# A minibinder against a DUF1579 domain-containing protein

The target is a bacterial DUF1579 domain-containing protein, and the binder is an 89-residue minibinder.

Target sequence: MADDGGTGARAHGRTPEPHPDLKGLDRLVGTWEVSGEARGRVTFEWMEGGFFLTQRVHLEHEGQEIKGVEIIGHEKPFGAEPSEEIRSRFYASTGDTLDYVYEMEGDALTIWAGGKGSPAYYRGTFGADGDTLTGAWHYPGGGGYETTSTRVG

Starting binder: GRAEVDRLIDRFERLAADRDADEVEVWYALAELKKLVRDHPDELSPAQVERMYQAAERLRRNGGLPQALRWQLRSFAAQAERLLRRMRQ

Co-folded model of the target and the binder:
């Protein structure tokens, strides 16, 4: 049956592909030196398969060290559909876990603390060559902070 | 001045004592205290900073507040603790 080729192709020899909206996160890949009100280094790297981006973080902000690993992607409980949003969890060296939602639109990166629409969020803009990311965390009352990230690797 | 500092700390402490504190009000109160510690640390007494520290510790343990806010409260508590240590030098 000619149609078995389509069904068979989907069942055999077909590898699931990451959602296309993850392609925008490719702009983050590499090692960045962070300056401004937080300082240090972060490294973004795709996990095998391309479904999840990791960020290794070693920063200092307001005299506090921030270290840990963040896993970013569509959450997909076994046997379920992947989440519609790009979600992440940061695993801090303190043992705390913090959840976020990532959105990329044009040159703008938004990271919502907890969930989309949160009053606590990061917004940054990539420079023309893609080697700078300038942005800030925003909190109600103006208690956020600004950073510039410059790719170094 | 000092009266303004005490009013800001009083507000923060009232929020810390309220199990149902409104998260937006806590954000605003925290922002005001962070500004005060950043811009006018010489206008603070050790007793005032101790009050800030204790209130922040209480608020960060309030499970009714969002994790992002509790994370920032933890950072502020650590900042207040460091300021106290410097003041005792």
């Amino acid at each position: 049956m000619a149609d078995d080729g389509g069904t068979g192709a989907r069942a055999h020899g077909r590898t699931p592909e990451p959602h296309p909206d993850l392609k925008g996160l490719d702009r983050l890949v590499g090692t960045w030196e962070v300056s401004g009100e937080a300082r240090g280094r972060v490294t973004f790297e795709w996990m095998e398969g391309g479904f999840f981006l990791t960020q290794r973080v070693h920063l200092e902000h307001e005299g506090q060290e921030i270290k840990g690993v963040e896993i970013i992607g569509h959450e997909k409980p076994f046997g379920a559909e992947p989440s519609e949003e790009i979600r992440s969890r940061f695993y801090a060296s303190t043992g705390d876990t913090l959840d976020y939602v990532y959105e990329m639109e044009g040159d703008a990166l938004t990271i919502w603390a907890g969930g989309k629409g949160s009053p606590a969020y990061y917004r940054g803009t990539f420079g023309a060559d893609g080697d700078t990311l300038t942005g800030a965390w925003h909190y109600p009352g103006g208690g956020g902070y600004e950073t510039t990230s410059t790719r170094v690797g | 001045g000092r009266a303004e500092v005490d009013r800001l700390i009083d507000r923060f402490e009232r929020l810390a004592a309220d199990r149902d504190a409104d998260e937006v009000e806590v954000w605003y109160a925290l922002a005001e205290l962070k500004k005060l510690v950043r811009d006018h640390p010489d206008e603070l007494s050790p007793a005032q900073v101790e009050r800030m520290y204790q209130a922040a510790e209480r608020l960060r343990r309030n499970g009714g507040l969002p994790q992002a806010l509790r994370w920032q409260l933890r950072s502020f508590a650590a900042q207040a603790e460091r300021l106290l240590r410097r003041m005792r030098q």

Every structure and outcome below is computed rather than measured, so real binding may turn out differently.

## Round 1: E23R, A31V, Q72K

Predicted affinity for the E23R, A31V, Q72K variant goes down, and by a lot. The working design remains the starting binder. There, E23 on helix 2 only brushes the target's P119, A31 on the same helix rests against G141, and Q72 on helix 4 hydrogen-bonds to Y139 and lies against it. With the swaps in place, the model no longer settles on a trustworthy arrangement, so the new side chains' contacts can't be read. One possible reason is that valine adds bulk where alanine sits close to the target's glycine, but the three swaps can't be separated.

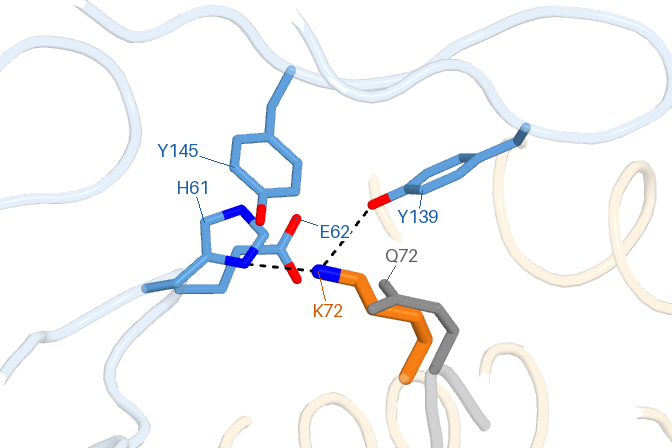
Q72K in the binder, old side chain in gray and new one in orange, with target residues H61, E62, Y139 and Y145 in blue. Here and below, any dashes link polar atoms that lie close in one sampled model; only those that persist from model to model count as bonds in the text.

## Round 2: W27V, Y28F, W71Y

The grip of the W27V, Y28F, W71Y variant on the target is predicted to loosen greatly, so the working design is unchanged. In it, W27 on helix 2 covers the target's A120, Y139 and P140, its neighbor Y28 touches P140 and G141, and W71 on helix 4 lies against D96 and L98. After the swaps the binder sits differently. V27 reaches only A113, F28 now meets L98, Y100, A113 and G114, and Y71 holds nothing steadily. Shrinking two large tryptophans probably removes much of the surface that held the original placement, though the swaps came together.

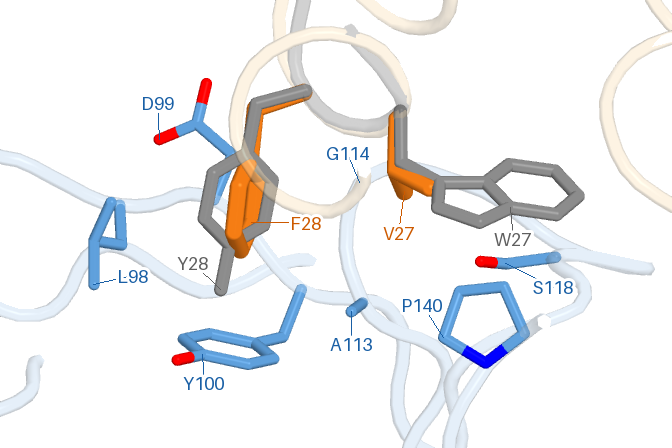
Y28F and W27V, with the old binder laid onto the new pose, near target residues L98, D99, Y100, A113, G114, S118 and P140.

## Round 3: A68E, Q79L, R82Y

Helix 4 swaps A68E, Q79L and R82Y in the binder — predicted to strengthen binding to the target, by a plain margin. All three carry forward. A68 has only slight contact with the target's A113 and A120; E68 hydrogen-bonds to Y100 and Y139 and also lies against A113, A120 and Y139. Position 79 stays marginal, with L79 grazing E62 and Q64. R82 gives up a hydrogen bond to the backbone of E62 and its contact with G63, and Y82 finds no lasting replacement. The likeliest source of the gain is the longer, polar side chain at 68, which can meet the tyrosines, but no variant isolates it.

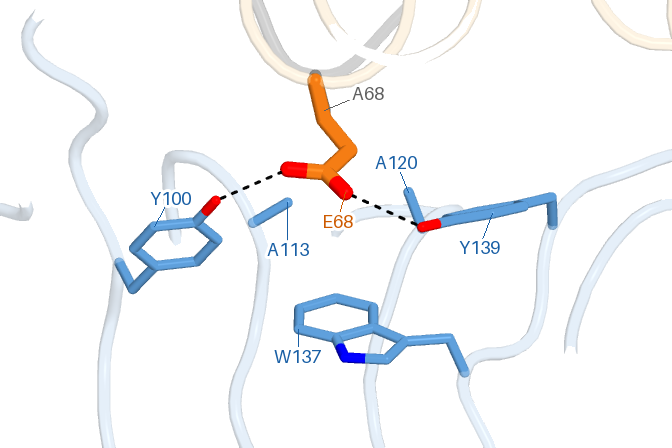
A68E in the binder, with target residues Y100, A113, A120, W137 and Y139.

## Round 4: Y28Q, Q72I, R74I

Consider Y28Q, Q72I and R74I together, which are predicted to worsen binding severely. The working design keeps its tyrosine, glutamine and arginine. On helix 2, Y28 rests against the target's P140 and G141, while Q28 merely grazes them. On helix 4, I72 still covers Y139 but can't make glutamine's hydrogen bond, and I74 loses the contact R74 had with T94. E68 also drops its packing against Y139, while W71 gains contact with A92. Several contacts thinning at once may explain the setback, but nothing here says which swap matters most.

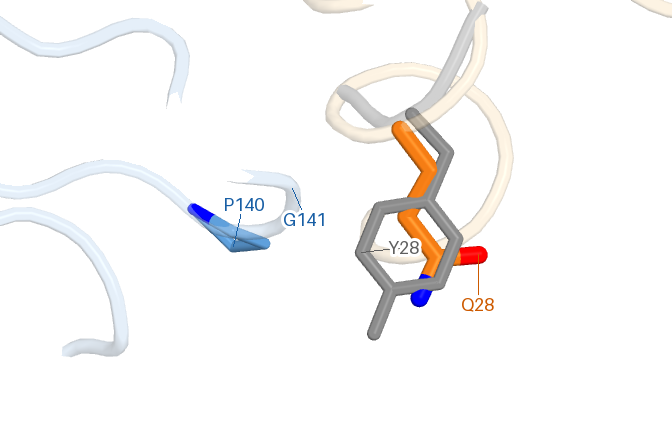
Y28Q in the binder, with target residues P140 and G141.

## Round 5: Q72V, Y82R

Q72V with Y82R likely favors complex formation, a plain predicted gain, and both swaps join the working design. On helix 4, V72 gives up Q72's hydrogen bond to the target's Y139 but still lies against that ring. Y82 had no steady partner; the restored R82 hydrogen-bonds to the backbone of E62, rests on G63 and adds a hydrogen bond to Q64. W71 also picks up A92. Arginine's long, polar side chain plausibly helps at this edge, although the two swaps weren't tested apart.

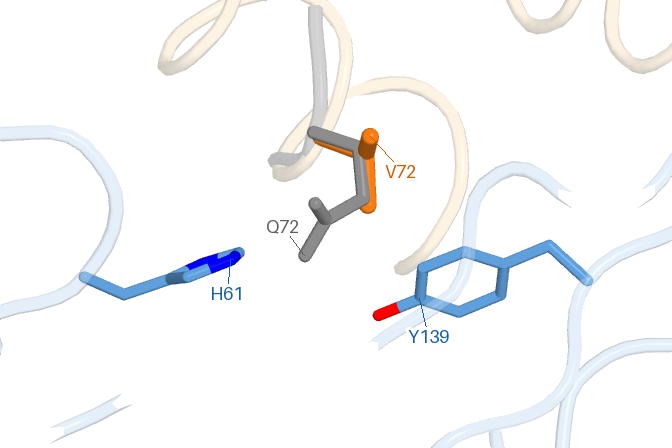
Q72V in the binder, with target residues H61 and Y139.

## Round 6: A31L, K34Y, S75Q

Predicted affinity for the A31L, K34Y, S75Q variant goes down sharply, and the working design stands. On helix 2, L31 spreads from the target's G141 to Y139 and G143 as well. K34 has a salt bridge with E62 and a hydrogen bond to the backbone of G143; Y34 only lies against E62. On helix 4, S75 grazes E62 and Q64, whereas Q75 rests on Q64 and hydrogen-bonds to it through its own backbone. R38 and R74 gain salt bridges with E62 and D96, while R82 loses G63. The uncharged tyrosine can't replace lysine's salt bridge, which may be part of the cost.

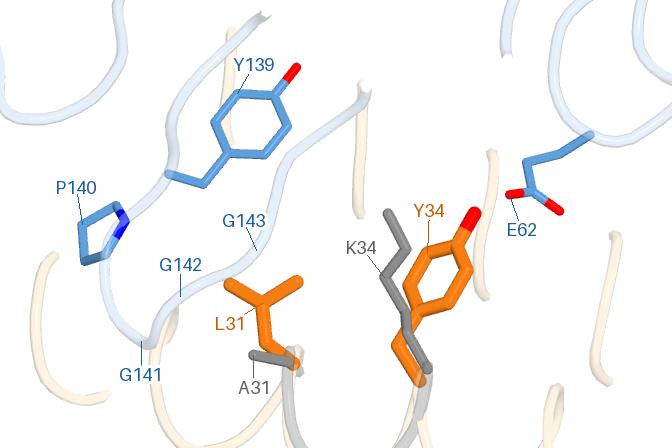
A31L and K34Y in the binder, with target residues E62, Y139, P140, G141, G142 and G143.

## Round 7: E68W, S75N

The grip of the E68W, S75N variant on the target is predicted to loosen by a wide margin, leaving the working design as it was. E68 on helix 4 hydrogen-bonds to the target's Y100 and Y139 and touches A113. W68 trades this for broad contact with A113, A120, Y139 and P140, and nearby N75 rests on Q64. Helix 2 pays: W27 loses A120, Y28 loses P140 and A31 loses G141. In return, W27 gains G143 and a hydrogen bond to the backbone of P140, and R74 pairs with D96. Tryptophan may simply be too large here, crowding the neighboring helix.

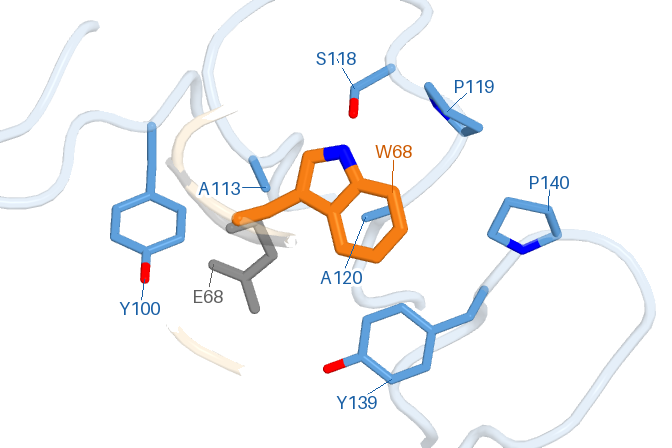
E68W in the binder, with target residues Y100, A113, S118, P119, A120, Y139 and P140.

## Round 8: Y28E, E68F, L79V

Helix 2 swap Y28E and helix 4 swaps E68F and L79V in the binder — predicted to strengthen binding to the target, again by a plain margin. All three carry forward. E28 keeps Y28's contact with the target's P140 but not G141, and position 79 still only grazes E62. F68 gives up E68's hydrogen bonds to Y100 and Y139 for packing against both, plus A113, A120 and W137. E23 and V24 now reach P119, V24 also meets P140, and A78 lets go of Q64. A nonpolar aromatic ring suits these largely nonpolar and aromatic surroundings, which may account for the gain.

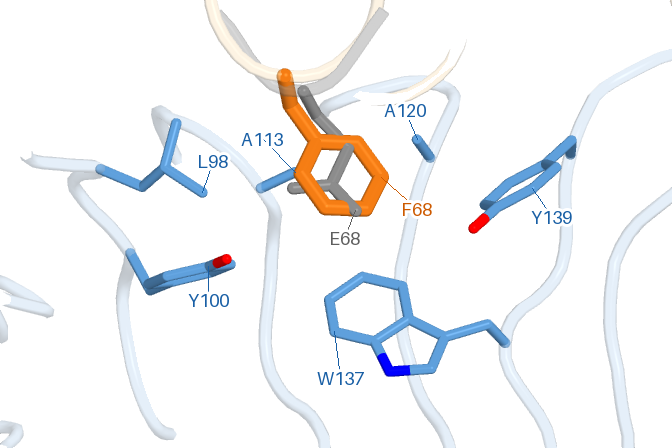
E68F in the binder, with target residues L98, Y100, A113, A120, W137 and Y139.

## Round 9: R74T, A78T, R82E

Consider R74T, A78T and R82E, all on helix 4, which are predicted to leave binding about the same. They aren't adopted. T74 loses R74's salt bridge with the target's D96, and T78 rests on Q64, where A78 only brushed it. R82 holds the backbone of E62 and touches G63; E82 does neither. Since polar contacts vanish without a clear predicted penalty, they probably contribute little here, unless the swaps offset one another.

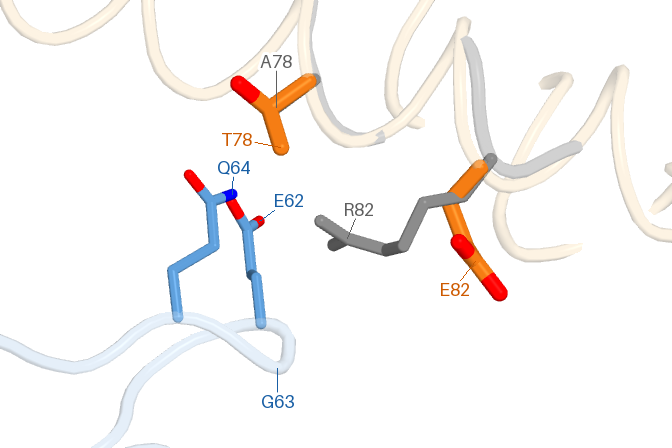
R82E and A78T in the binder, with target residues E62, G63 and Q64.

## Round 10: W27I, A31N, S75T

W27I, A31N and S75T together likely disfavor complex formation, with a large predicted loss, so the working design holds. On helix 2, W27 covers the target's A120, Y139 and P140, while I27 reaches only P140 and G141. N31 hydrogen-bonds to the backbone of G141 and G142, where A31 simply lay against them. On helix 4, T75 keeps Q64 but loses S75's hydrogen bonds to E62 and Q64. E23 and V24 also lose their proline contacts, despite small gains by F68, R74 and A78. Isoleucine's smaller, nonaromatic side chain is a plausible weakness, though not an isolated one.

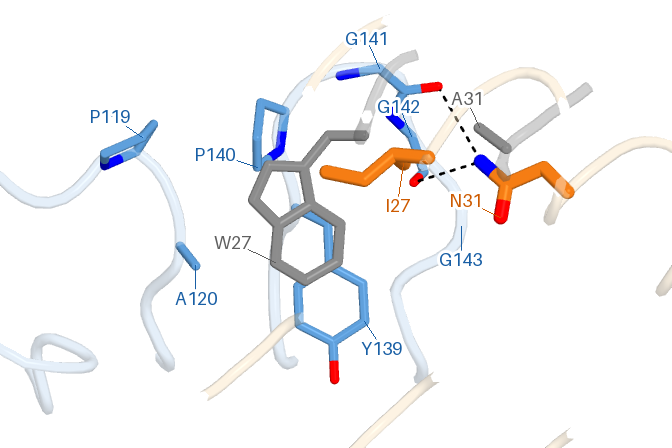
W27I and A31N in the binder, with target residues P119, A120, Y139, P140, G141, G142 and G143.

## Round 11: E28L, K34P, F68L

Predicted affinity for the E28L, K34P, F68L variant goes down heavily; none of the swaps is kept. L28 still touches the target's P140. P34 loses both the salt bridge with E62 and the hydrogen bond to the backbone of G143. On helix 4, L68 meets L98, A113 and W137, but misses F68's contacts with Y100, A120 and Y139. A31 also loses G142, and S75 loses E62. Proline is a poor fit within a helix, so K34P is a likely contributor, with F68L a second candidate.

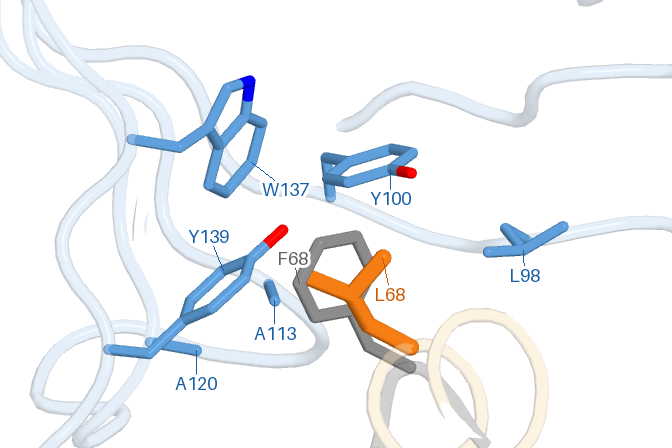
F68L in the binder, with target residues L98, Y100, A113, A120, W137 and Y139.

## Round 12: E23Q, R74E

The grip of the E23Q, R74E variant on the target is predicted to neither tighten nor loosen noticeably. The working design keeps E23 and R74. Q23 on helix 2 still rests on the target's P119. On helix 4, R74's salt bridge with D96 gives way to E74, a like charge nearby. W71 shifts from A92 and D96 toward I66, and V24 loses P119. The contacts alone would suggest some cost, and they don't explain why none appears.

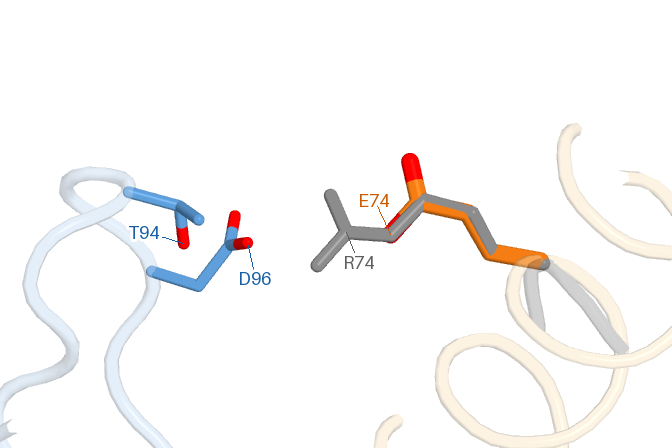
R74E in the binder, with target residues T94 and D96.

## Round 13: V24L, A31L, F68V

Helix 2 swaps V24L and A31L and helix 4 swap F68V in the binder — predicted to weaken binding to the target substantially. The working design is untouched. L24 keeps P140 but loses the target's P119, and L31 extends from G141 and G142 to G143. V68 retains only A113 and A120 of F68's five contacts. E23 and E28 lose their prolines, and K34 loses the backbone of G143, while Q67 gains a hydrogen bond to the backbone of T97. Valine is probably too small to fill phenylalanine's place, but the larger leucine at 31 may also contribute.

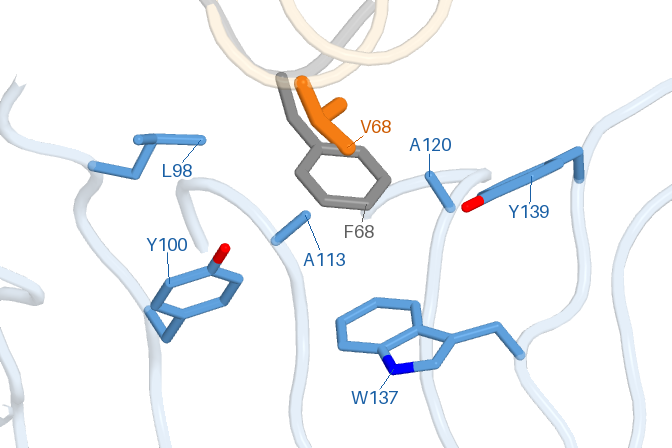
F68V in the binder, with target residues L98, Y100, A113, A120, W137 and Y139.

## Round 14: E23R, F68W, S75L

Consider E23R, F68W and S75L, which are predicted to worsen binding by a large margin. The working design stays put. R23 on helix 2 barely meets the target's P119. On helix 4, W68 touches A113, A120, Y139 and P140 but loses Y100 and W137, and L75 lies against Q64 without S75's hydrogen bonds. V24 loses P119, W27 loses A120 and E28 loses P140, against new hydrogen bonds from W27 to the backbone of P140 and from Q67 to that of T97. Tryptophan's extra bulk may again disturb helix 2.

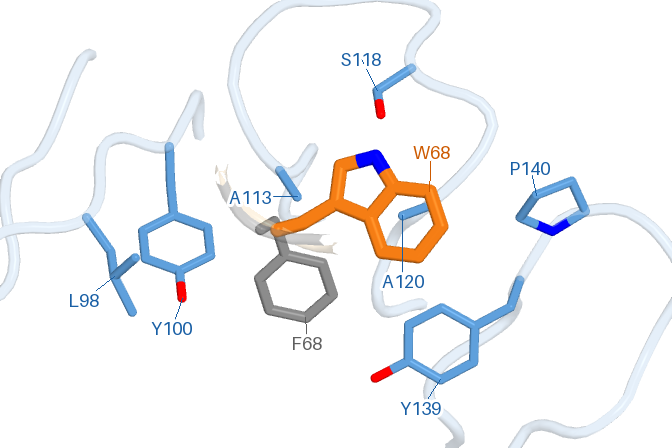
F68W in the binder, with target residues L98, Y100, A113, S118, A120, Y139 and P140.

## Round 15: D39N, Y53R, S75L

D39N, Y53R and S75L likely leave complex formation unaffected, with predicted binding about the same, and the working design doesn't change. Positions 39 on helix 2 and 53 on helix 3 have no steady target contact before or after. L75 on helix 4 rests on the target's Q64, replacing S75's hydrogen bonds to E62 and Q64. W71 trades A92 and D96 for I66, and R38 pairs with the target's E37. Losing serine's hydrogen bonds seems to cost little, which makes S75L a less likely culprit in round 14.

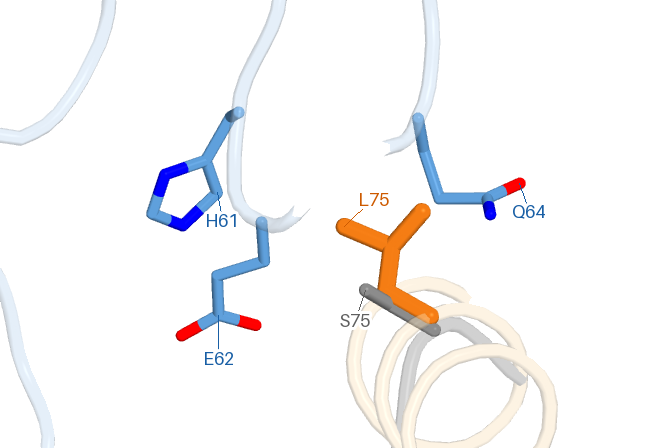
S75L in the binder, with target residues H61, E62 and Q64.

## The resulting design

The best design is the one carried forward from round 8. It differs from the starting binder by Y28E, A68F, Q72V and Q79V, and is predicted to bind far better.

Final binder: GRAEVDRLIDRFERLAADRDADEVEVWEALAELKKLVRDHPDELSPAQVERMYQAAERLRRNGGLPQFLRWVLRSFAAVAERLLRRMRQ

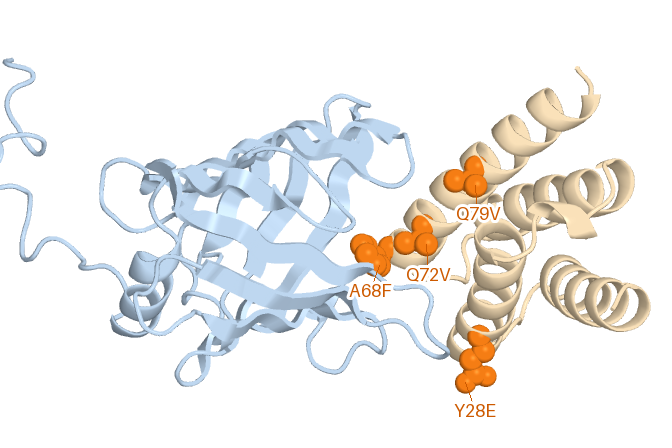
The whole final complex, with the target in pale blue, the binder in pale orange and the side chains that differ from the start as orange spheres.

## What this target wants from a binder

The predictions favor a mostly nonpolar center with polar contacts around it. Position 68 wants a phenylalanine against the target's Y100, A113, A120, W137 and Y139. Glutamate served there for a time, while tryptophan, leucine and valine all appear in variants predicted to be far worse. Position 27 favors tryptophan over valine or isoleucine, and W71 is best kept, though its one replacement came with other swaps.

Position 31 should stay small beside the target's glycines: valine, leucine and asparagine each accompany large predicted losses. K34 is worth keeping for E62 and the backbone of G143, and proline is best avoided there. Valine suits position 72 against Y139; isoleucine and lysine appear only in losing combinations, so their own effects are unknown. Position 28 accepts glutamate beside P140, while the cases against phenylalanine, glutamine and leucine remain entangled with other swaps.

The rim looks more forgiving. On the later design, changes at 74, 75, 78 and 82 can leave predicted binding about level, so their polar contacts matter less than the center. At position 23, glutamine is tolerated, but arginine appears in two poor combinations and is better avoided.